User: The target is the glutathione S-transferase GST-6.0 from Pseudomonadota: MQYLADLRPESGLAPPAGSWARVRLQEWLNFITSEIHAGSALLFNQALPDAVLSLFREKLFRRFDFLQDTLAEKAFLMGPSFSVADAYLFTVLGWCKFFSIELDRWPALVAYRANISARRAVQAALRAEATQ

The starting design is a 65-residue minibinder: SEEEREVAARFLEVFKDQLDMVDEQLERLDDDDDDDDEEIKRSLRRAKRIIERSPRLFAAIVANA

Predicted structure:
């Protein structure tokens, strides 16, 4: 219950929706860039020693643990609505099959990818990328 | 939305930087004709195709959302 927080809007618990939402969106985009995208990109160099690849995979898996907790409680990163952050995360998560990473350990990620994959706009985009 | 497209354009550059790095690695390997280098080149060419699809897929999802 947010009764006390609602009584003090200047406390930062109920900031102006547009401004707050933009800050939250930027935070998600920065997280995806630095933790998921850059963290996954290291795994494309499959000539690295197995010990190094294992270390990078372990770090990436801890980031997936964080996403699992987040997405167990909401449909999209910003909450009930699909945003550009979800498009970005979905795109980078598509690399996991190339790395032989099974997402079964993170059932909220599995459900999240399935939910986004089923969107008509995403299906259209996947078909467009499959053709020339 | 239009705001989401403007934000998305900023992050497309990260994919482009990644592709530039892969192209640099392929160029360096072209100067060295080793059989082990050919296996690495094949792996990098596969990675490049996957990465090349990513910004187009991302942009297409945003445009159709």
């Amino acid at each position: 219950m947010q009764y006390l927080a609602d009584l003090r809007p200047e406390s930062g618990l109920a900031p102006p929706a547009g401004s707050w939402a933009r800050v939250r969106l930027q935070e998600w985009l920065n997280f995806i860039t630095s933790e998921i995208h850059a963290g996954s990109a290291l795994l494309f160099n499959q000539a690295l020693p197995d010990a190094v690849l294992s270390l990078f995979r372990e770090k990436l898996f801890r980031r997936f643990d964080f996403l699992q907790d987040t997405l167990a409680e909401k449909a999209f990163l910003m909450g009930p609505s699909f945003s550009v952050a979800d498009a970005y995360l979905f795109t980078v998560l598509g690399w996991c099959k190339f790395f032989s990473i099974e997402l079964d350990r993170w059932p909220a990620l599995v459900a999240y990818r399935a939910n986004i994959s089923a969107r008509r706009a995403v299906q259209a985009a996947l078909r467009a990328e499959a053709t020339q | 939305s239009e705001e989401e497209r403007e934000v998305a354009a900023r992050f497309l550059e990260v994919f482009k930087d990644q592709l530039d790095m892969v192209d640099e690695q392929l160029e360096r390997l072209d100067d060295d004709d080793d059989d082990d280098d050919e296996e690495i080149k094949r792996s990098l060419r596969r990675a490049k195709r996957i990465i090349e699809r990513s910004p187009r897929l991302f942009a297409a999802i945003v445009a159709n959302a």

Where does it sit?

Model: Its two helices lie against a largely helical, hydrophobic surface. Helix 1 runs past target R22, L29, H37 and Y88, while helix 2 covers target F44, W95, F82 to T91, and A121 to E129. Every structure and outcome here is computed, with no binding measurements behind it.

User: What do K41I and S54G do to the binder?

Model: They are expected to hurt badly. Binder S54 hydrogen-bonds to target W95, whereas K41 has no stable partner. Glycine removes that hydroxyl and tends to loosen helices, a possible cause, but the variant cannot be placed reliably enough to tell. The starting design remains the current lead.

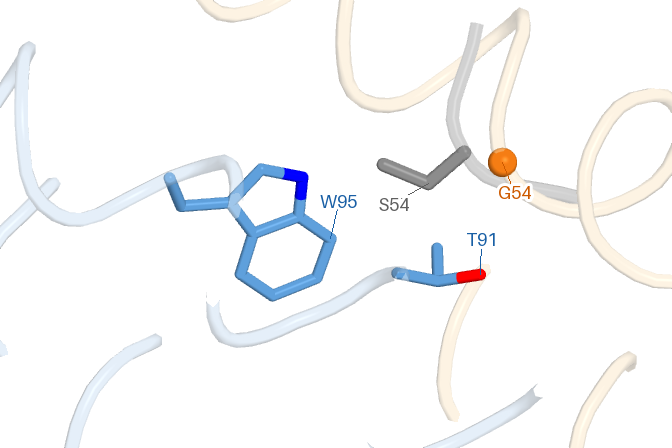
Binder S54G near target T91 and W95, with the old side chain gray, the new one orange and target residues blue. Here and below, any dashes link polar atoms that lie close in one sampled model; the text follows the consensus of the predictions, so the two can differ.

User: What about V22L with A65S?

Model: This variant comes out ahead in the prediction and becomes the current lead. Binder position 22 makes no lasting target contact with either side chain, and terminal S65 rests against target F82 as alanine does. Binder N64 gains a hydrogen bond to the target's A121 backbone, while R10 loses one to target Q26. Leucine suits helices better than valine, which may contribute, but neither substitution can be credited separately.

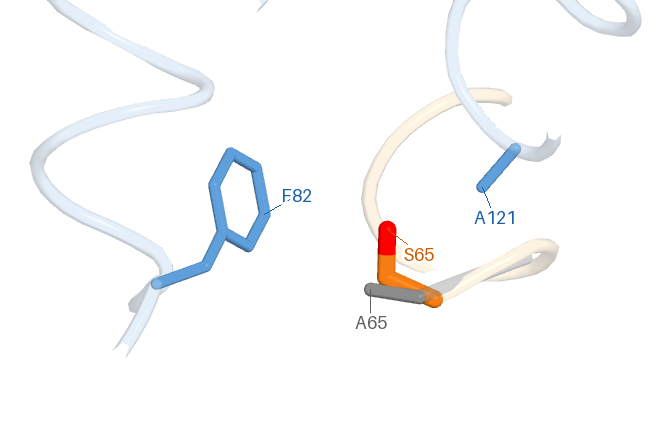
Binder A65S beside target F82 and A121.

User: And I50K with L57Q?

Model: The pair is predicted to bind much worse. Binder I50 lies against target F44 and F98, but lysine keeps only F98. Binder L57 meets target A125 and L126, but glutamine keeps only L126. Both put polar groups on greasy surfaces, which probably explains the loss.

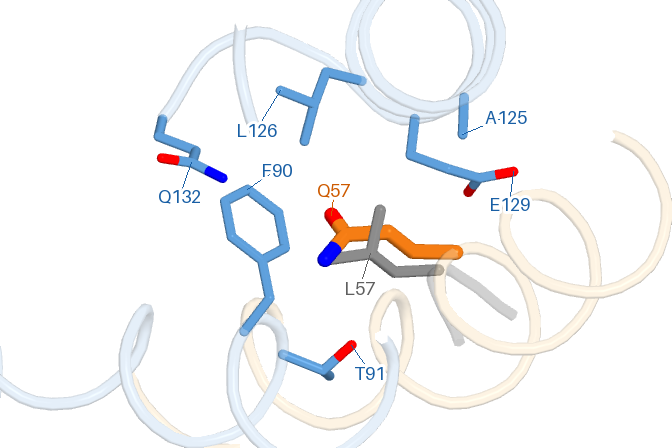
Binder L57Q among target A125, L126 and E129.

User: How do E39D and S43N fare?

Model: They fall far behind in the prediction. Shortening binder E39 removes its contact with target A47. Binder S43 hydrogen-bonds to the backbone of target F44 and Q46, while asparagine bonds only to Q46. Binder I50 also loses F44, so the larger side chain at 43 may disturb the fit nearby.

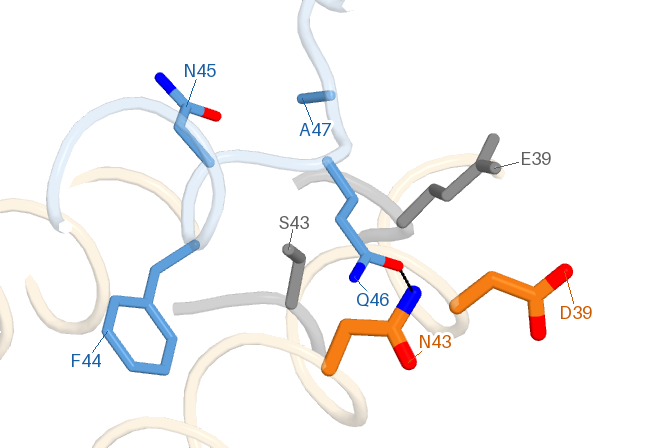
Binder S43N and E39D alongside target F44, N45, Q46 and A47.

User: What happens with E3D and S43G?

Model: Predicted affinity is about unchanged, and the current lead stays. Binder E3 forms a salt bridge with target R22, which the shorter aspartate only grazes. Glycine gives up the hydrogen bonds of binder S43. Neither set of polar contacts appears essential.

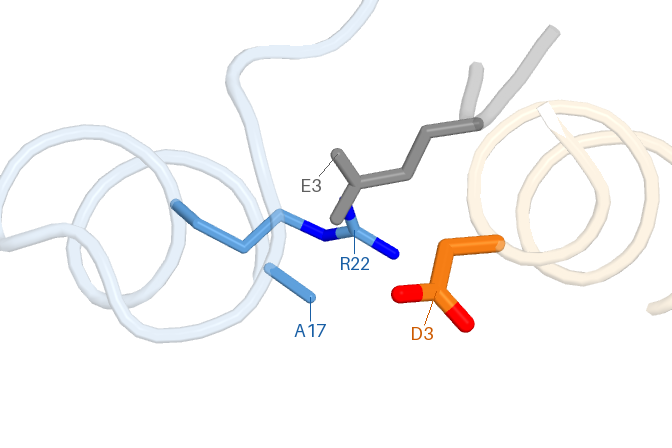
Binder E3D near target A17 and R22, with the old binder laid onto the new pose.

User: And E3H with A8F?

Model: These are expected to reduce affinity sharply. Histidine swaps the salt bridge to target R22 for a hydrogen bond and also touches target A14. Binder A8 just brushes target V84, and phenylalanine finds no steady partner. Since E3D gives up the salt bridge without apparent cost, the bulky ring at 8 is a plausible suspect.

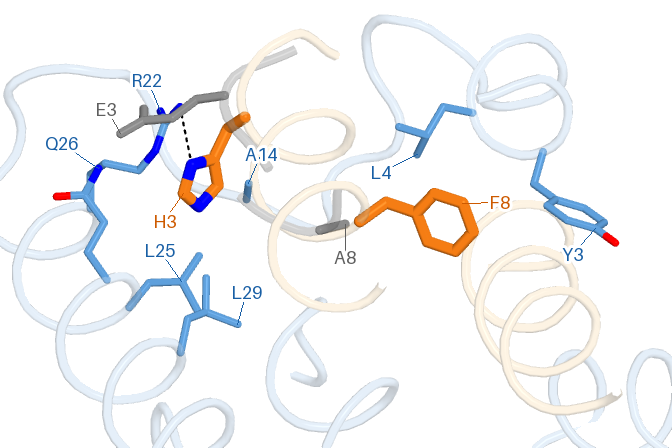
Binder E3H and A8F near target A14, R22 and L29, with the old binder laid onto the new pose.

User: What about A8F with A60V?

Model: The variant is predicted to bind far worse. Binder V60 touches target A125 just as alanine does, and F8 again lacks a partner. The pose shifts, with binder F11 losing target L29 and V14 losing target T33. The ring may disturb how helix 1 sits, though valine could share the blame.

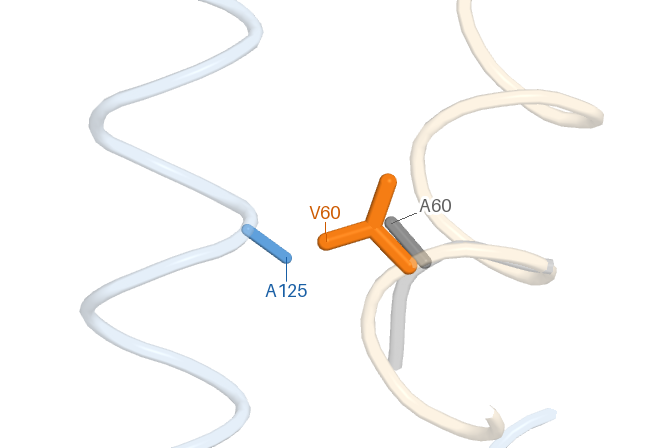
Binder A60V against target A125.

User: How about L57A and N64F?

Model: They are expected to hurt. Alanine at binder 57 loses leucine's hold on target A125 and L126, only skimming L126 and E129. Phenylalanine at 64 spreads over target A121, A124, A125 and A128 but cannot make asparagine's hydrogen bond to the A121 backbone. The added surface apparently does not repay these losses.

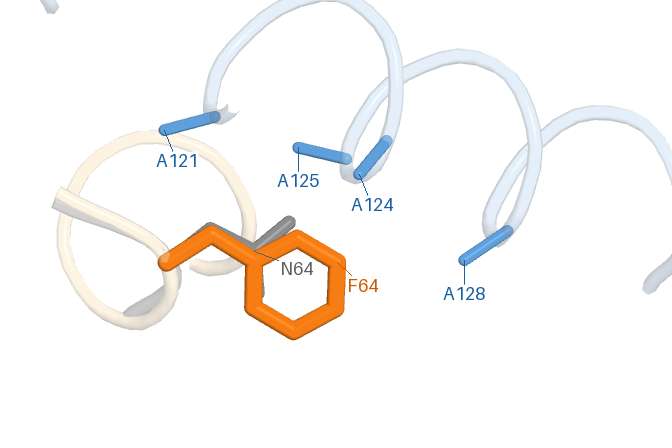
Binder N64F over target A121, A124, A125 and A128.

User: What do V7I and F11L do?

Model: Together they are expected to enhance affinity, and this variant becomes the current lead. Binder V7 only grazes target R22, L29 and V84, whereas the longer isoleucine settles against L29 and V84. Leucine at binder 11 keeps target Y88 but releases L29. The two may share this hydrophobic patch better, even though binder V14 loosens from target T33 and H37.

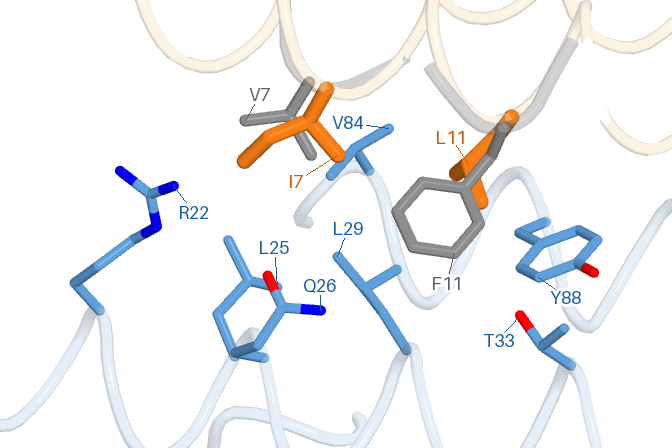
Binder F11L and V7I facing target L29, V84 and Y88.

User: And F58Y with N64F?

Model: This pair comes out behind in the prediction. Binder F58 nests among target V84, A87, Y88 and T91; tyrosine loses V84 and brings a hydroxyl into a mostly nonpolar site. F64 again trades a hydrogen bond for contact with target alanines. Both N64F variants trail, suggesting that asparagine suits this spot, though neither isolates it.

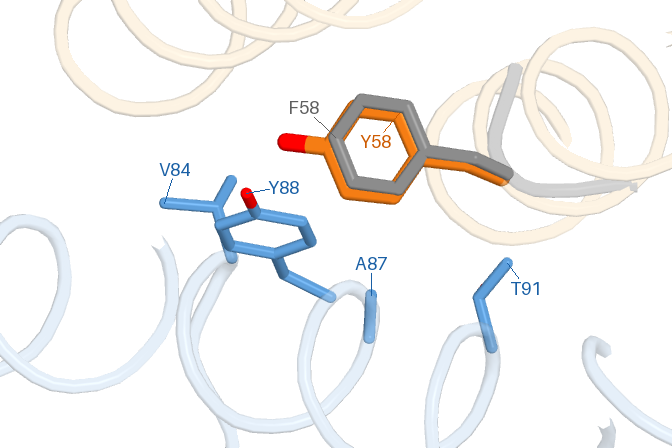
Binder F58Y among target V84, A87, Y88 and T91.

User: What about I51V and R53K?

Model: They are expected to make little difference, so the current lead stands. Valine at binder 51 retains isoleucine's contacts with target F44 and W95. Lysine at 53 keeps the positive charge and, like arginine, hardly reaches target E129.

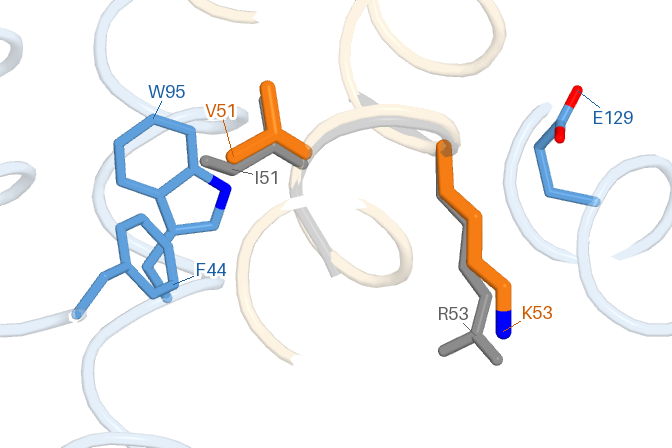
Binder I51V and R53K with target F44, W95 and E129.

User: How do Q25I and R53A fare?

Model: They are predicted to bind much worse. Binder 25 goes from no stable contact to touching target N45, position 53 stays marginal to target E129, and binder N64 loses its hydrogen bond. These changes don't explain so large a drop. Losing a positive charge near E129, which R53K preserves, might matter.

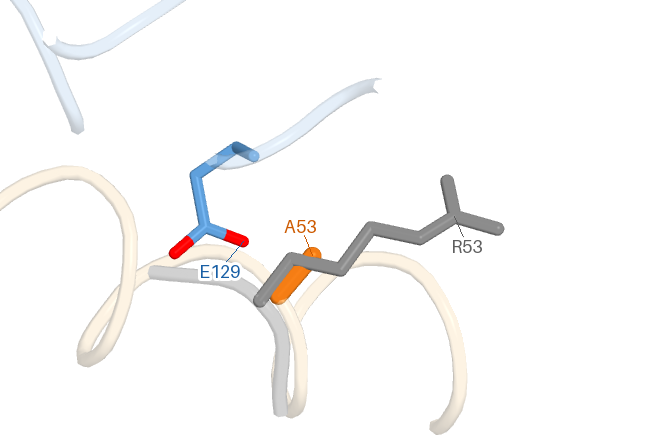
Binder R53A near target E129.

User: And S43N with F58I?

Model: These are expected to hurt severely. Binder N43 again bonds to target Q46 but not F44. Isoleucine at 58 keeps target A87, Y88 and T91 but exchanges V84 for L4. The pose shifts and binder N64 loses its hydrogen bond. A branched side chain may fill the ring's space poorly, but S43N also appears in another steep decline.

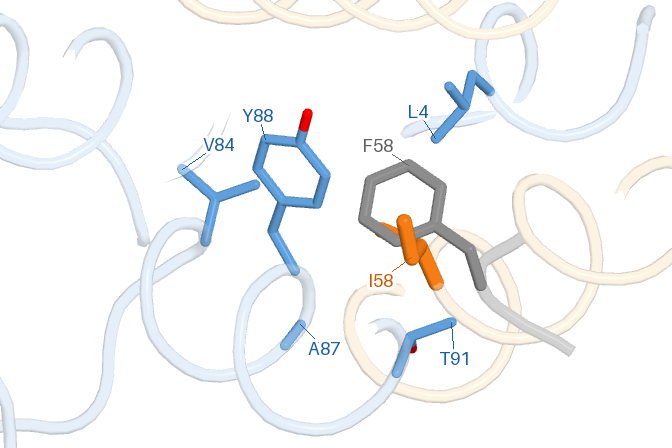
Binder F58I among target L4, V84, A87, Y88 and T91.

User: What happens with D36L and I51V?

Model: The variant comes out about level in the prediction and does not replace the current lead. Binder 36 has no steady target contact either way, and V51 again holds target F44 and W95. Binder S43 loses its backbone hydrogen bonds, another sign that they are dispensable.

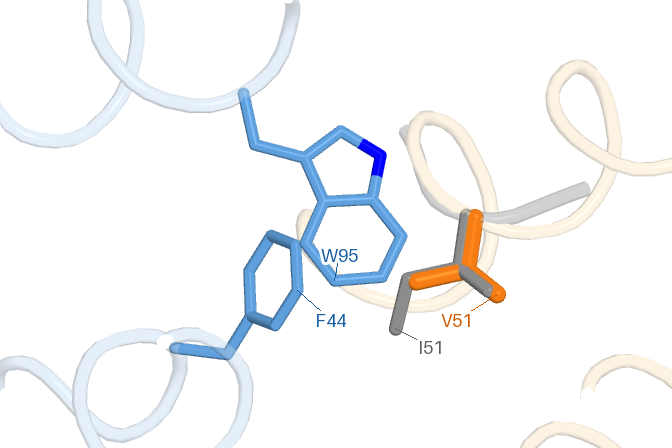
Binder I51V against target F44 and W95.

User: How about L11T and E39D?

Model: Affinity is expected to stay much the same, as does the current lead. Threonine at binder 11 still touches target Y88, and binder V14 regains target T33, perhaps compensating for the smaller side chain. D39 largely lets go of target A47. That tolerance points toward S43N as the trouble in the E39D and S43N pair.

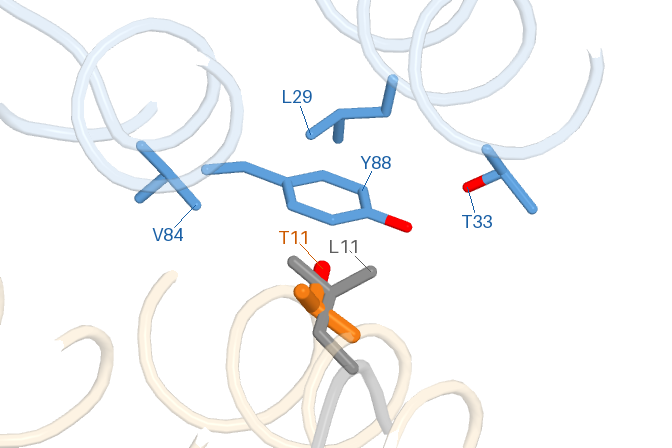
Binder L11T near target L29, T33, V84 and Y88.

User: And A8F with L11D?

Model: They land far behind in the prediction. Binder F8 again trades a faint touch on target V84 for no steady contact. D11 still meets target Y88, but puts a charge on a hydrophobic patch, and binder I7 loses target L29 and V84. Either substitution could be responsible.

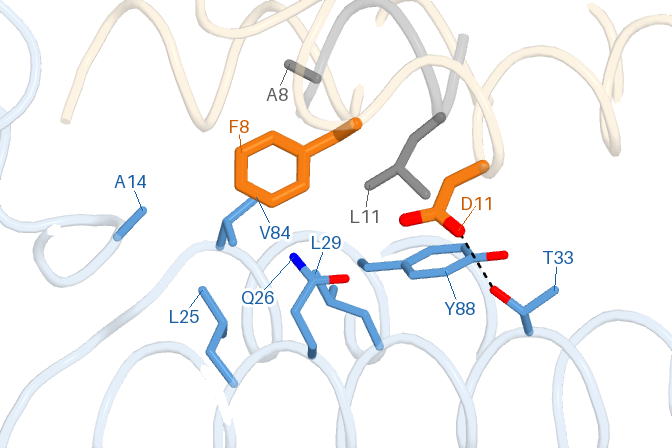
Binder L11D and A8F near target L29, V84 and Y88.

User: What do V14W and I51L do?

Model: They are expected to reduce affinity. Binder V14 only skims target T33, H37 and Y88, while tryptophan lies against T33, H37 and A38 and hydrogen-bonds to H37. Leucine at 51 keeps target F44 and W95, and binder E3 sits less snugly against target R22. The contacts offer no clear explanation, but a bigger footprint is evidently not enough.

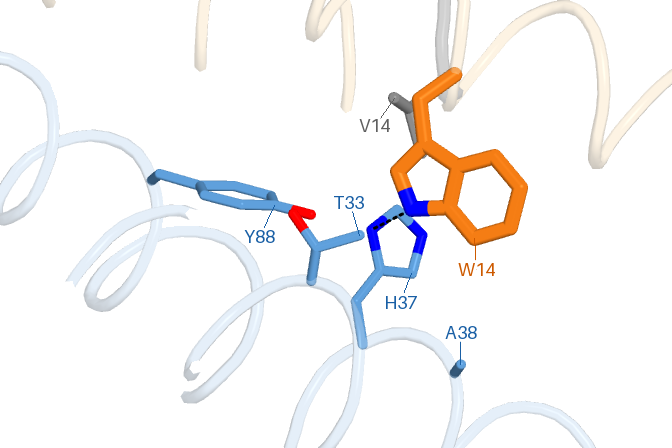
Binder V14W beside target T33, H37, A38 and Y88.

User: Which design is best overall?

Model: The one carrying V7I, F11L, V22L and A65S, which is predicted to bind far better than the starting design, with a confidently modelled interface.

Its sequence is: SEEEREIAARLLEVFKDQLDMLDEQLERLDDDDDDDDEEIKRSLRRAKRIIERSPRLFAAIVANS

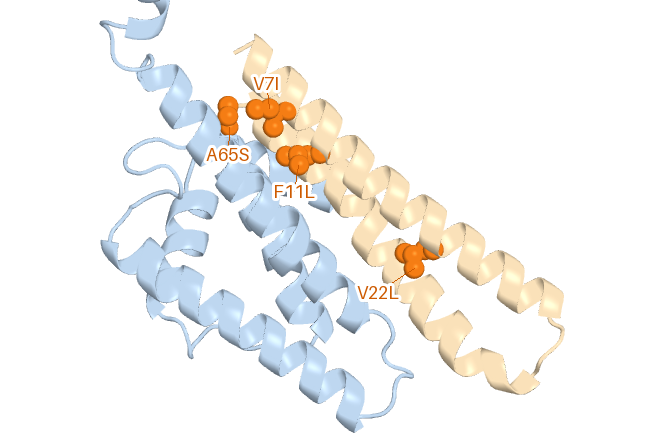
The whole final complex, with the target pale blue, the binder pale orange and the side chains that differ from the start as orange spheres.

User: So what does this target want from a binder?

Model: The predictions favor well-fitted hydrophobic side chains on both helices, although paired substitutions leave individual roles uncertain. On binder helix 1, that means isoleucine at 7 for target L29 and V84, with a modest, uncharged residue at 11 for Y88. Binder F15, never varied, covers target H37, Y88 and W95.

On helix 2, they favor isoleucine at 50 and isoleucine or valine at 51 for the aromatic patch of target F44, W95 and F98. Leucine at 57 suits target A125 and L126, phenylalanine at 58 suits the site between target V84 and T91, and the unvaried I61 reaches target F82, F90 and V122. Binder S54 and N64, hydrogen-bonded to target W95 and the A121 backbone, look worth keeping, as may a positive charge at 53. The polar contacts of binder 3 and 43 seem more negotiable.

The predictions disfavor variants with large rings at binder 8, 14 or 64, asparagine at 43, a charge at 11 or 50, a small or polar residue at 57, or tyrosine or isoleucine at 58.